Mutations in an antibody Fv against a PH domain-containing protein

The target is a PH (Pleckstrin Homology) domain-containing protein: MEFLITGLSSALIMIVVRRLNKENYFDRPELTFTDEGEFVRVRSTSYARFYKTKGRLIKKSHIVKIQKAGCLSIFYKSTFAIDISVHPKNRDKIFEQAKSLFKNAEPVEIDMTS

The starting Fv, with VH and VL each numbered sequentially: VH: QVQLQESGPGLVKPSETLSLTCTVSGFSASTANVHWVRQAPGKGLEWLGVILDDGDTYYNTPFTSRLTISVDTSKNQFSLKLSSVTAADTAVYYCARQEYYTIAHWGQGTLVTVSS VL: EIVLTQSPDFQSVTPKEKVTITCRASQSVSTHLHWYQQKPDQSPKLLIKHASTLVSGIPSRFSGSGSGTDFTLTINSLEAEDAATYYCQQTYGDTATFGQGTKLEIK

Predicted structure:
Amino acid sequence: MEFLITGLSSALIMIVVRRLNKENYFDRPELTFTDEGEFVRVRSTSYARFYKTKGRLIKKSHIVKIQKAGCLSIFYKSTFAIDISVHPKNRDKIFEQAKSLFKNAEPVEIDMTS
Amino acid sequence: QVQLQESGPGLVKPSETLSLTCTVSGFSASTANVHWVRQAPGKGLEWLGVILDDGDTYYNTPFTSRLTISVDTSKNQFSLKLSSVTAADTAVYYCARQEYYTIAHWGQGTLVTVSS
Amino acid sequence: EIVLTQSPDFQSVTPKEKVTITCRASQSVSTHLHWYQQKPDQSPKLLIKHASTLVSGIPSRFSGSGSGTDFTLTINSLEAEDAATYYCQQTYGDTATFGQGTKLEIK
């Protein structure tokens, strides 16, 4: 009896978590970039956005390329890069926001549908 | 023909400051990002930091309190200073020019020994 | 901190054979991983950039693959001059780190 009740509770939790993931509840794309003037705070994962972690502080002038492909990537002039993981339906919106924040960066789009 | 050449004293006493110069040719120091990497004898490569074309720097976390990387664009030279050295800082030190998004052009390296 | 672990640390190999070196990252670095060759008493030389792109002038027997956490450098037909130490390097985020190296020697 107890193991049956415990099993049903676990299955129900799994169903709820699957539903929330399917609805993109954890993605929270609006928290991806926080404009702080000379800098921008970047929360590159759904985890960082959902829990509103500190993220990464990036100097705007250090970003030289913004790439949209299977994911979004921003490239520093110093060889470094960060991938931004967002749900595909939010990718275009975040790409446009990045272009407006990193005005000197070269935008690049790579078609991954082929 | 991009070239970088490291130079420095070769021997530094413990607790003193290690000071190195990287003289470059084939490009202007004001237009490039230059990385510093070291390699202890018989050990692997260790990234120290980078100086960007705007003079800003990024340092590897263990070195943030001891490391200073700078540039003198009029001399086409980069400099590295590492303070409070110990025997653990004995290594071959390289400067290297960034090309696009990778470190592609390396100097020959210079050995610095920290010893009493 | 992103740690890169290479395997094997050392390998003695016969000329003309295929050699595979692996690099595992402690967290995803996407495709921002590069391979270097260092011959004895020489500075490092870039072989492969961005996981799989062969650098101009590097022999086509070298290739790279992988993304995320698991990466491979392959030498399809080993030559004597390929005896060297090989390093992977990641440039994800605002840090760079190297793997501990893989030394190849010729039998």

None of these designs has been made or tested, so every structure and binding effect is a prediction.

1. What is the expected affinity change for VL Asp94→Tyr? A decrease. In the starting design, which serves as the reference, this CDR-L3 aspartate forms a salt bridge with target Arg56. Tyrosine has no negative charge to offer the arginine, a plausible cause of the loss, although the mutant complex is too uncertain to inspect.

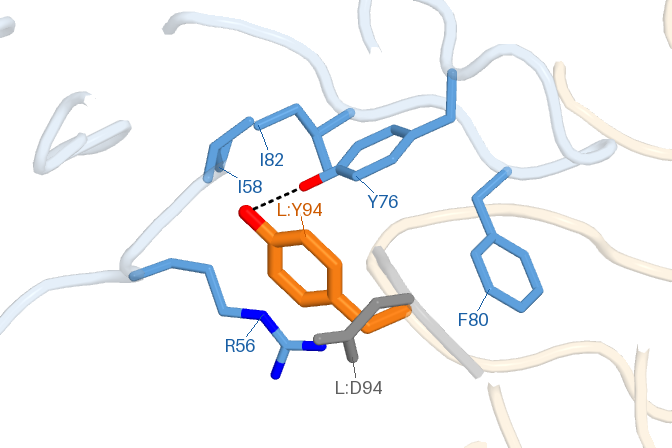
VL Asp94→Tyr, with the old side chain in gray, the new one in orange and target residues, including Arg56 and Tyr76, in blue. Throughout, dashed lines are the polar contacts of just the one model drawn; the text goes by what most predictions agree on, which may be fewer bonds.

2. Should VL Tyr92→Gly go into the affinity-maturation round? No; it is predicted to undermine binding. The tyrosine lies against target Ile82 and Asp83 and hydrogen-bonds to the latter's backbone. The mutant has no reliable binding geometry, but glycine removes the ring and probably loosens CDR-L3.

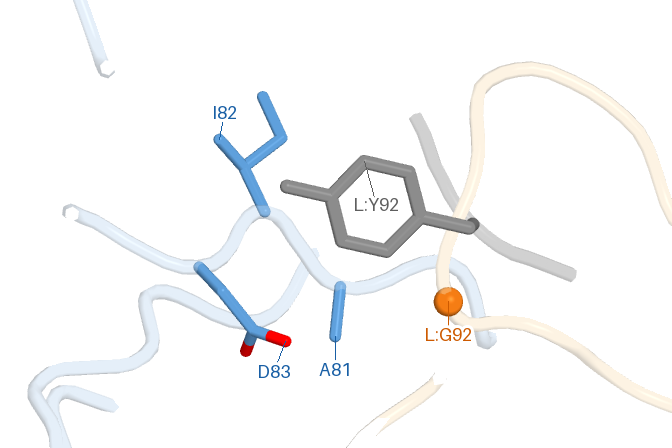
VL Tyr92→Gly beside target Ala81, Ile82 and Asp83.

3. Relative to the reference, would VL His32→Val be expected to raise or lower binding? Neither, and the mutation is not kept. The CDR-L1 histidine touches target Phe75 and Ala81 and hydrogen-bonds to target Asp83, whereas valine retains only the Ala81 contact. Elsewhere, VH Tyr58 picks up target Ser78 and VH Val50 loses target Phe80. The histidine's hydrogen bond appears dispensable.

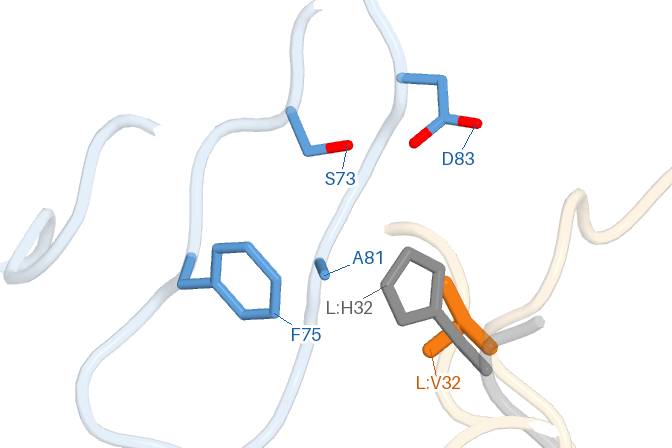
VL His32→Val near target Phe75, Ala81 and Asp83.

4. Is VH Thr57→Ala a gain, a loss or neutral for binding? Neutral, by prediction, so the reference stands. Although the position lies in CDR-H2 between two contacting residues, neither threonine nor alanine makes lasting contact with the target.

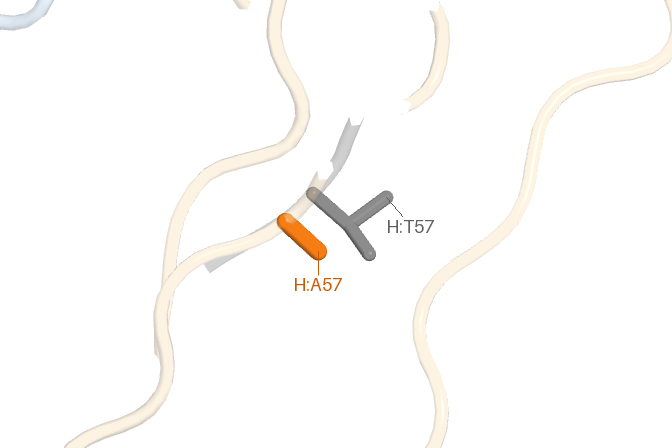
VH Thr57→Ala, with no target residue close enough to draw.

5. Does VL Gly93→Ala make the binder stick better? No, it makes predicted binding worse. This CDR-L3 glycine shares a backbone-to-backbone hydrogen bond with target Ala81. An added methyl group may crowd that close approach or disfavor the loop's shape, though the mutant cannot be placed confidently enough to tell.

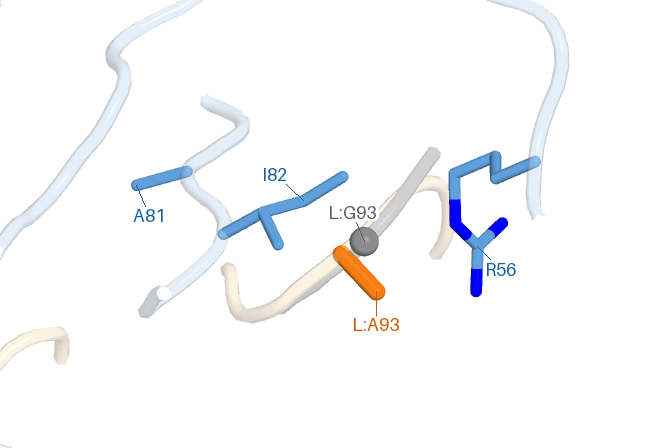
VL Gly93→Ala with target Arg56, Ala81 and Ile82.

6. If the reference acquires VH Asp56→Ala, which way does binding move? Downward, by prediction. The CDR-H2 aspartate forms a salt bridge with target Lys59 and both touches and hydrogen-bonds to target His62. No dependable model of the new complex emerges, but a methyl side chain can supply neither polar interaction, which likely explains the loss.

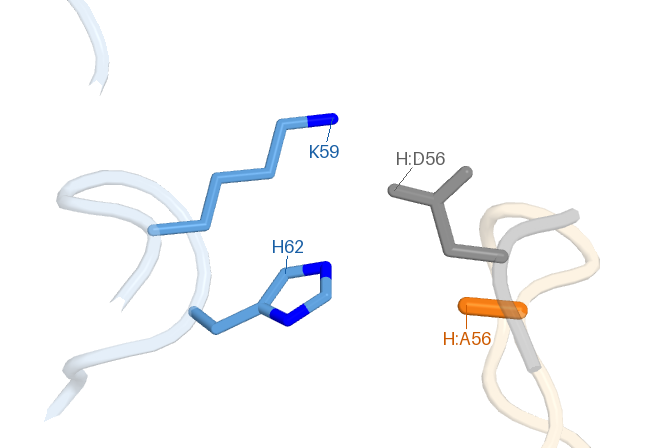
VH Asp56→Ala beside target Lys59 and His62.

7. What affinity change is expected from VL Asp94→Phe together with VL Thr95→Asp? A decrease. In the reference, VL Asp94 pairs with target Arg56, and VL Thr95 only grazes target Phe80. Removing the salt bridge or placing a charge near that aromatic ring could each be costly. The new contacts are unresolved, and this design cannot separate the two effects.

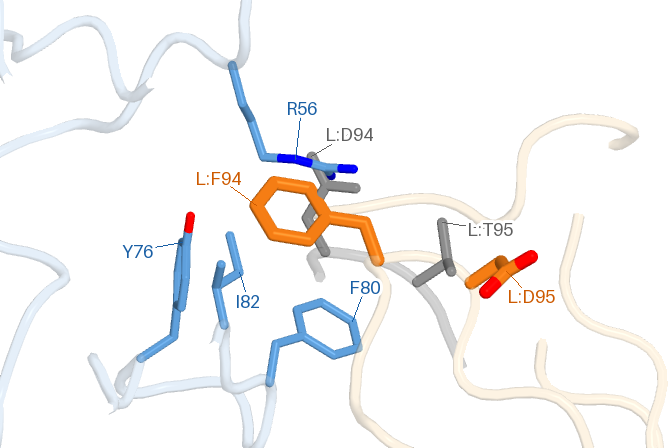
VL Asp94→Phe and VL Thr95→Asp near target Arg56, Tyr76 and Phe80.

8. Should VH Gln98→Asn and VL Thr91→Ala go forward together? Yes; they greatly boost predicted binding, and this design becomes the reference. In CDR-H3, glutamine hydrogen-bonds to the backbone of target Lys77 and rests against target Ser78 and Thr79. The shorter asparagine keeps the Lys77 and Ser78 contacts and adds a hydrogen bond to the Thr79 backbone.

VL Ala91 touches target Thr79 without threonine's hydrogen bond, while retaining the contact with target Phe80 and the backbone bond to target Ala81. VH Tyr101 gains a backbone hydrogen bond with target Thr79, and target Phe80 meets VL Ala96 while losing VH Val50 and Tyr58. The loops may fit this stretch of target backbone better, but this design alone cannot credit either mutation.

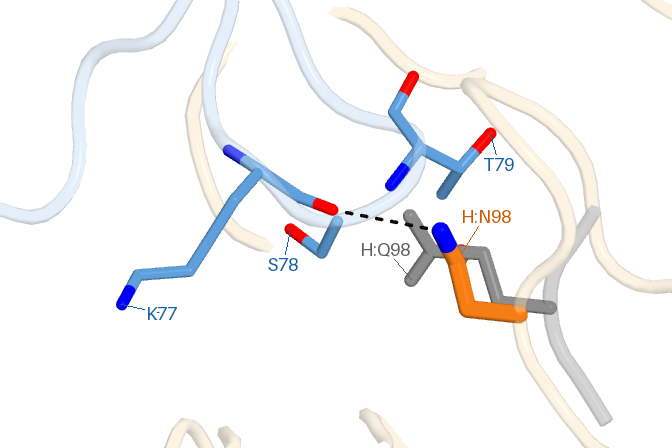
VH Gln98→Asn beside target Lys77, Ser78 and Thr79.

9. Would VL Asp94→Phe alone be expected to raise or lower binding relative to the new reference? Lower it, most likely. Aspartate pairs with target Arg56 and here also touches target Tyr76. Phenylalanine lies against both and against target Ile82, but forms no salt bridge. Target Phe80 trades VL Ala91 and Ala96 for VH Val50 and Tyr58, and VH Tyr58 leaves target Tyr76. As the tyrosine design also suggests, aromatic bulk seems a poor substitute for this charge.

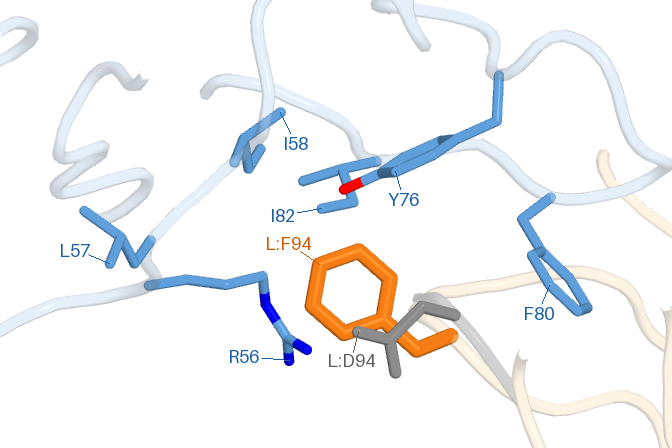
VL Asp94→Phe among target residues including Arg56, Tyr76 and Ile82.

10. Does the reversion VL Ala91→Thr count as gain, loss or neutral? Neutral for predicted binding, so alanine stays. Both residues contact target Thr79, Phe80 and Ala81. Threonine regains its hydrogen bond to the Thr79 backbone, while VH Tyr101 loses its bond to that residue and VL Asp94 leaves target Tyr76. Because the earlier gain survives the reversion, VH Asn98 probably accounts for most of it.

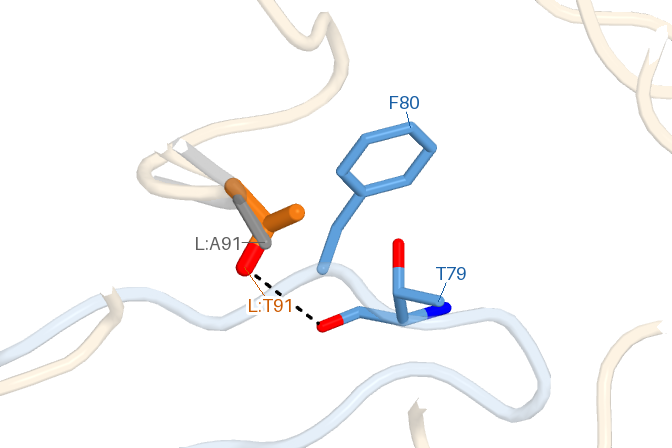
VL Ala91→Thr beside target Thr79 and Phe80.

11. Does VL Ser30→Asp help the binder hold the target? No, modelled binding worsens. The CDR-L1 serine hydrogen-bonds to target Asp83. Aspartate still touches that residue but brings two negative charges together, so repulsion probably replaces a favorable interaction.

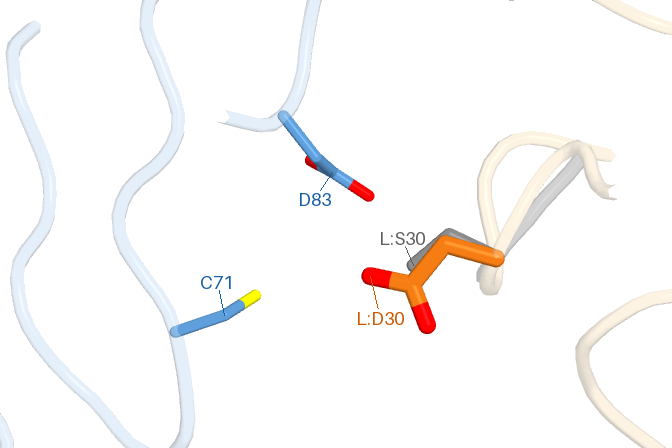
VL Ser30→Asp near target Cys71 and Asp83.

12. Supposing the reference acquires VH Thr102→Val, where does predicted binding go? Upward, and the mutation is carried forward. Both side chains merely brush target Thr79, and the contact changes lie elsewhere. VH His35 and Val50 now touch target Ser78, with His35 also hydrogen-bonding to its backbone. VH Asn98 and Tyr101 lose their hydrogen bonds to target Thr79, and Tyr101 leaves target Val64. Exchanging a hydroxyl for a methyl may help indirectly, by altering how CDR-H3 settles.

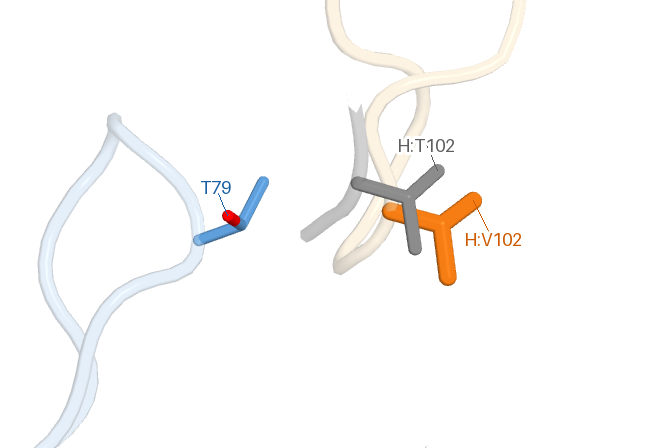
VH Thr102→Val near target Thr79.

13. What is the expected affinity change for VH Leu52→Phe with VH Tyr58→Arg? A large decrease. In CDR-H2, leucine nestles against target His62, Lys77 and Ser78, whereas phenylalanine misses Ser78. Tyrosine hydrogen-bonds to target His62 and touches both it and target Tyr76, whereas arginine finds no stable partner.

VH His35 also loses target Ser78 and Phe80, and new contacts to target Thr79 from VH Tyr101, VH Ile103 and VL Ala91 apparently do not compensate. Disruption around target His62 and Ser78 is a plausible cause, though each mutation's share is unknown.

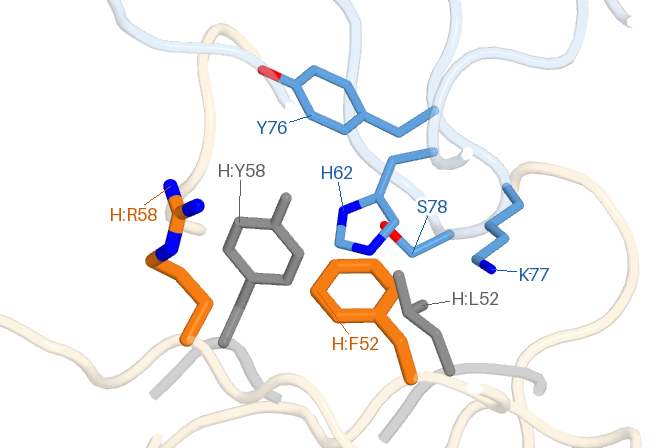
VH Leu52→Phe and VH Tyr58→Arg with target His62, Tyr76, Lys77 and Ser78.

14. Should VH Ala104→Leu go into the affinity-maturation round? Yes; it is predicted to boost binding and joins the reference. Neither side chain at this CDR-H3 position makes persistent contact with the target, so the contacts do not explain the gain.

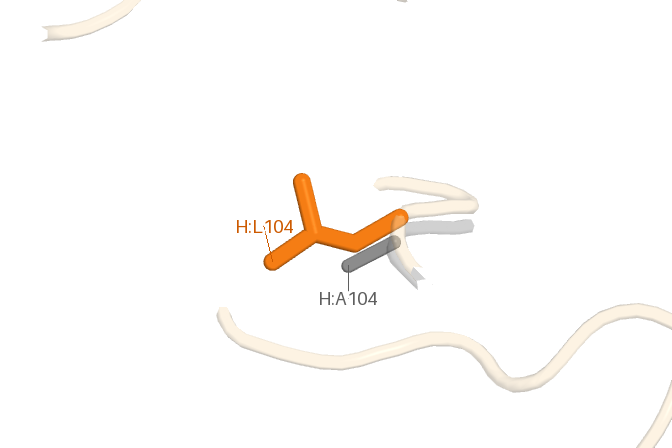
VH Ala104→Leu, with no target residue near enough to show.

15. Would VL His32→Tyr be expected to raise or lower binding? Neither; it likely leaves binding unchanged, and histidine stays. Tyrosine preserves the contacts with target Phe75 and Ala81 and the hydrogen bond to target Asp83, adding packing against Asp83 and a hydrogen bond to target Ser73. VH Tyr101 also gains target Phe75. Taken with valine, this suggests a tolerant position where adding or removing contacts matters little.

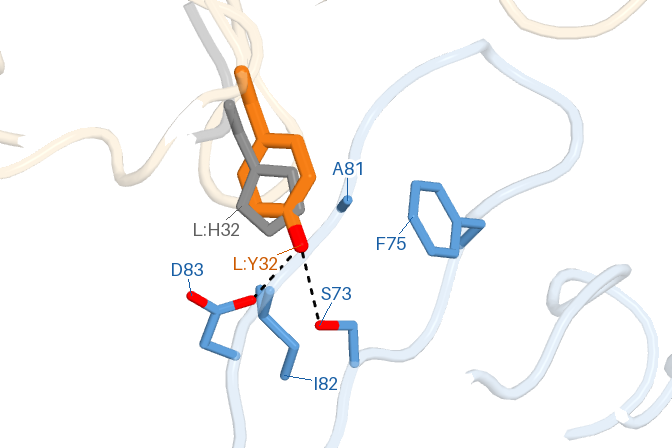
VL His32→Tyr near target Ser73, Phe75, Ala81 and Asp83.

The best design carries VH Gln98→Asn, VH Thr102→Val, VH Ala104→Leu and VL Thr91→Ala, and is predicted to bind far better than the start, through a confidently modelled interface: VH: QVQLQESGPGLVKPSETLSLTCTVSGFSASTANVHWVRQAPGKGLEWLGVILDDGDTYYNTPFTSRLTISVDTSKNQFSLKLSSVTAADTAVYYCARNEYYVILHWGQGTLVTVSS VL: EIVLTQSPDFQSVTPKEKVTITCRASQSVSTHLHWYQQKPDQSPKLLIKHASTLVSGIPSRFSGSGSGTDFTLTINSLEAEDAATYYCQQAYGDTATFGQGTKLEIK

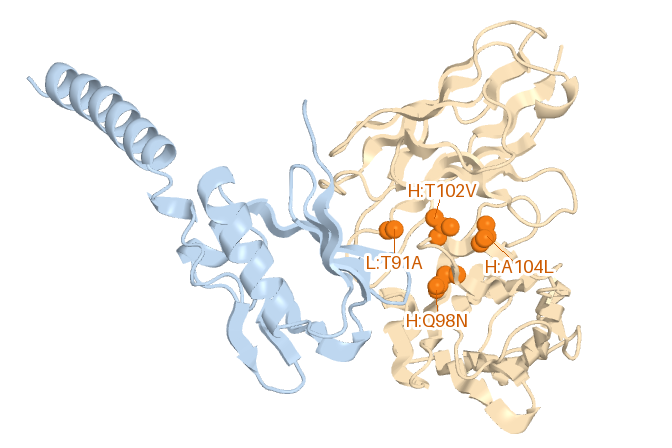
The final complex, with the target in pale blue, the binder in pale orange and side chains that differ from the start as orange spheres.

The predictions favor a binder that follows target Lys77 to Asp83 with hydrogen bonds to its backbone, supplied by VH Asn33, His35 and Asn98 and VL Ala91, Tyr92 and Gly93. They prefer the shorter amide at VH 98, an aromatic ring over glycine at VL 92, and glycine over alanine at VL 93. Around this core, they favor acidic side chains at VL 94 and VH 56, facing target Arg56 and Lys59, and a neutral hydrogen-bond donor at VL 30, facing target Asp83. Hydrophobic valine at VH 102 and leucine at VH 104 are preferred despite little or no target contact, while VL 32, VL 91 and VH 57 tolerate the alternatives tried.

The predictions argue against removing either of those salt bridges, putting a negative charge beside target Asp83, or replacing VH Leu52 and Tyr58 together with phenylalanine and arginine beside target His62.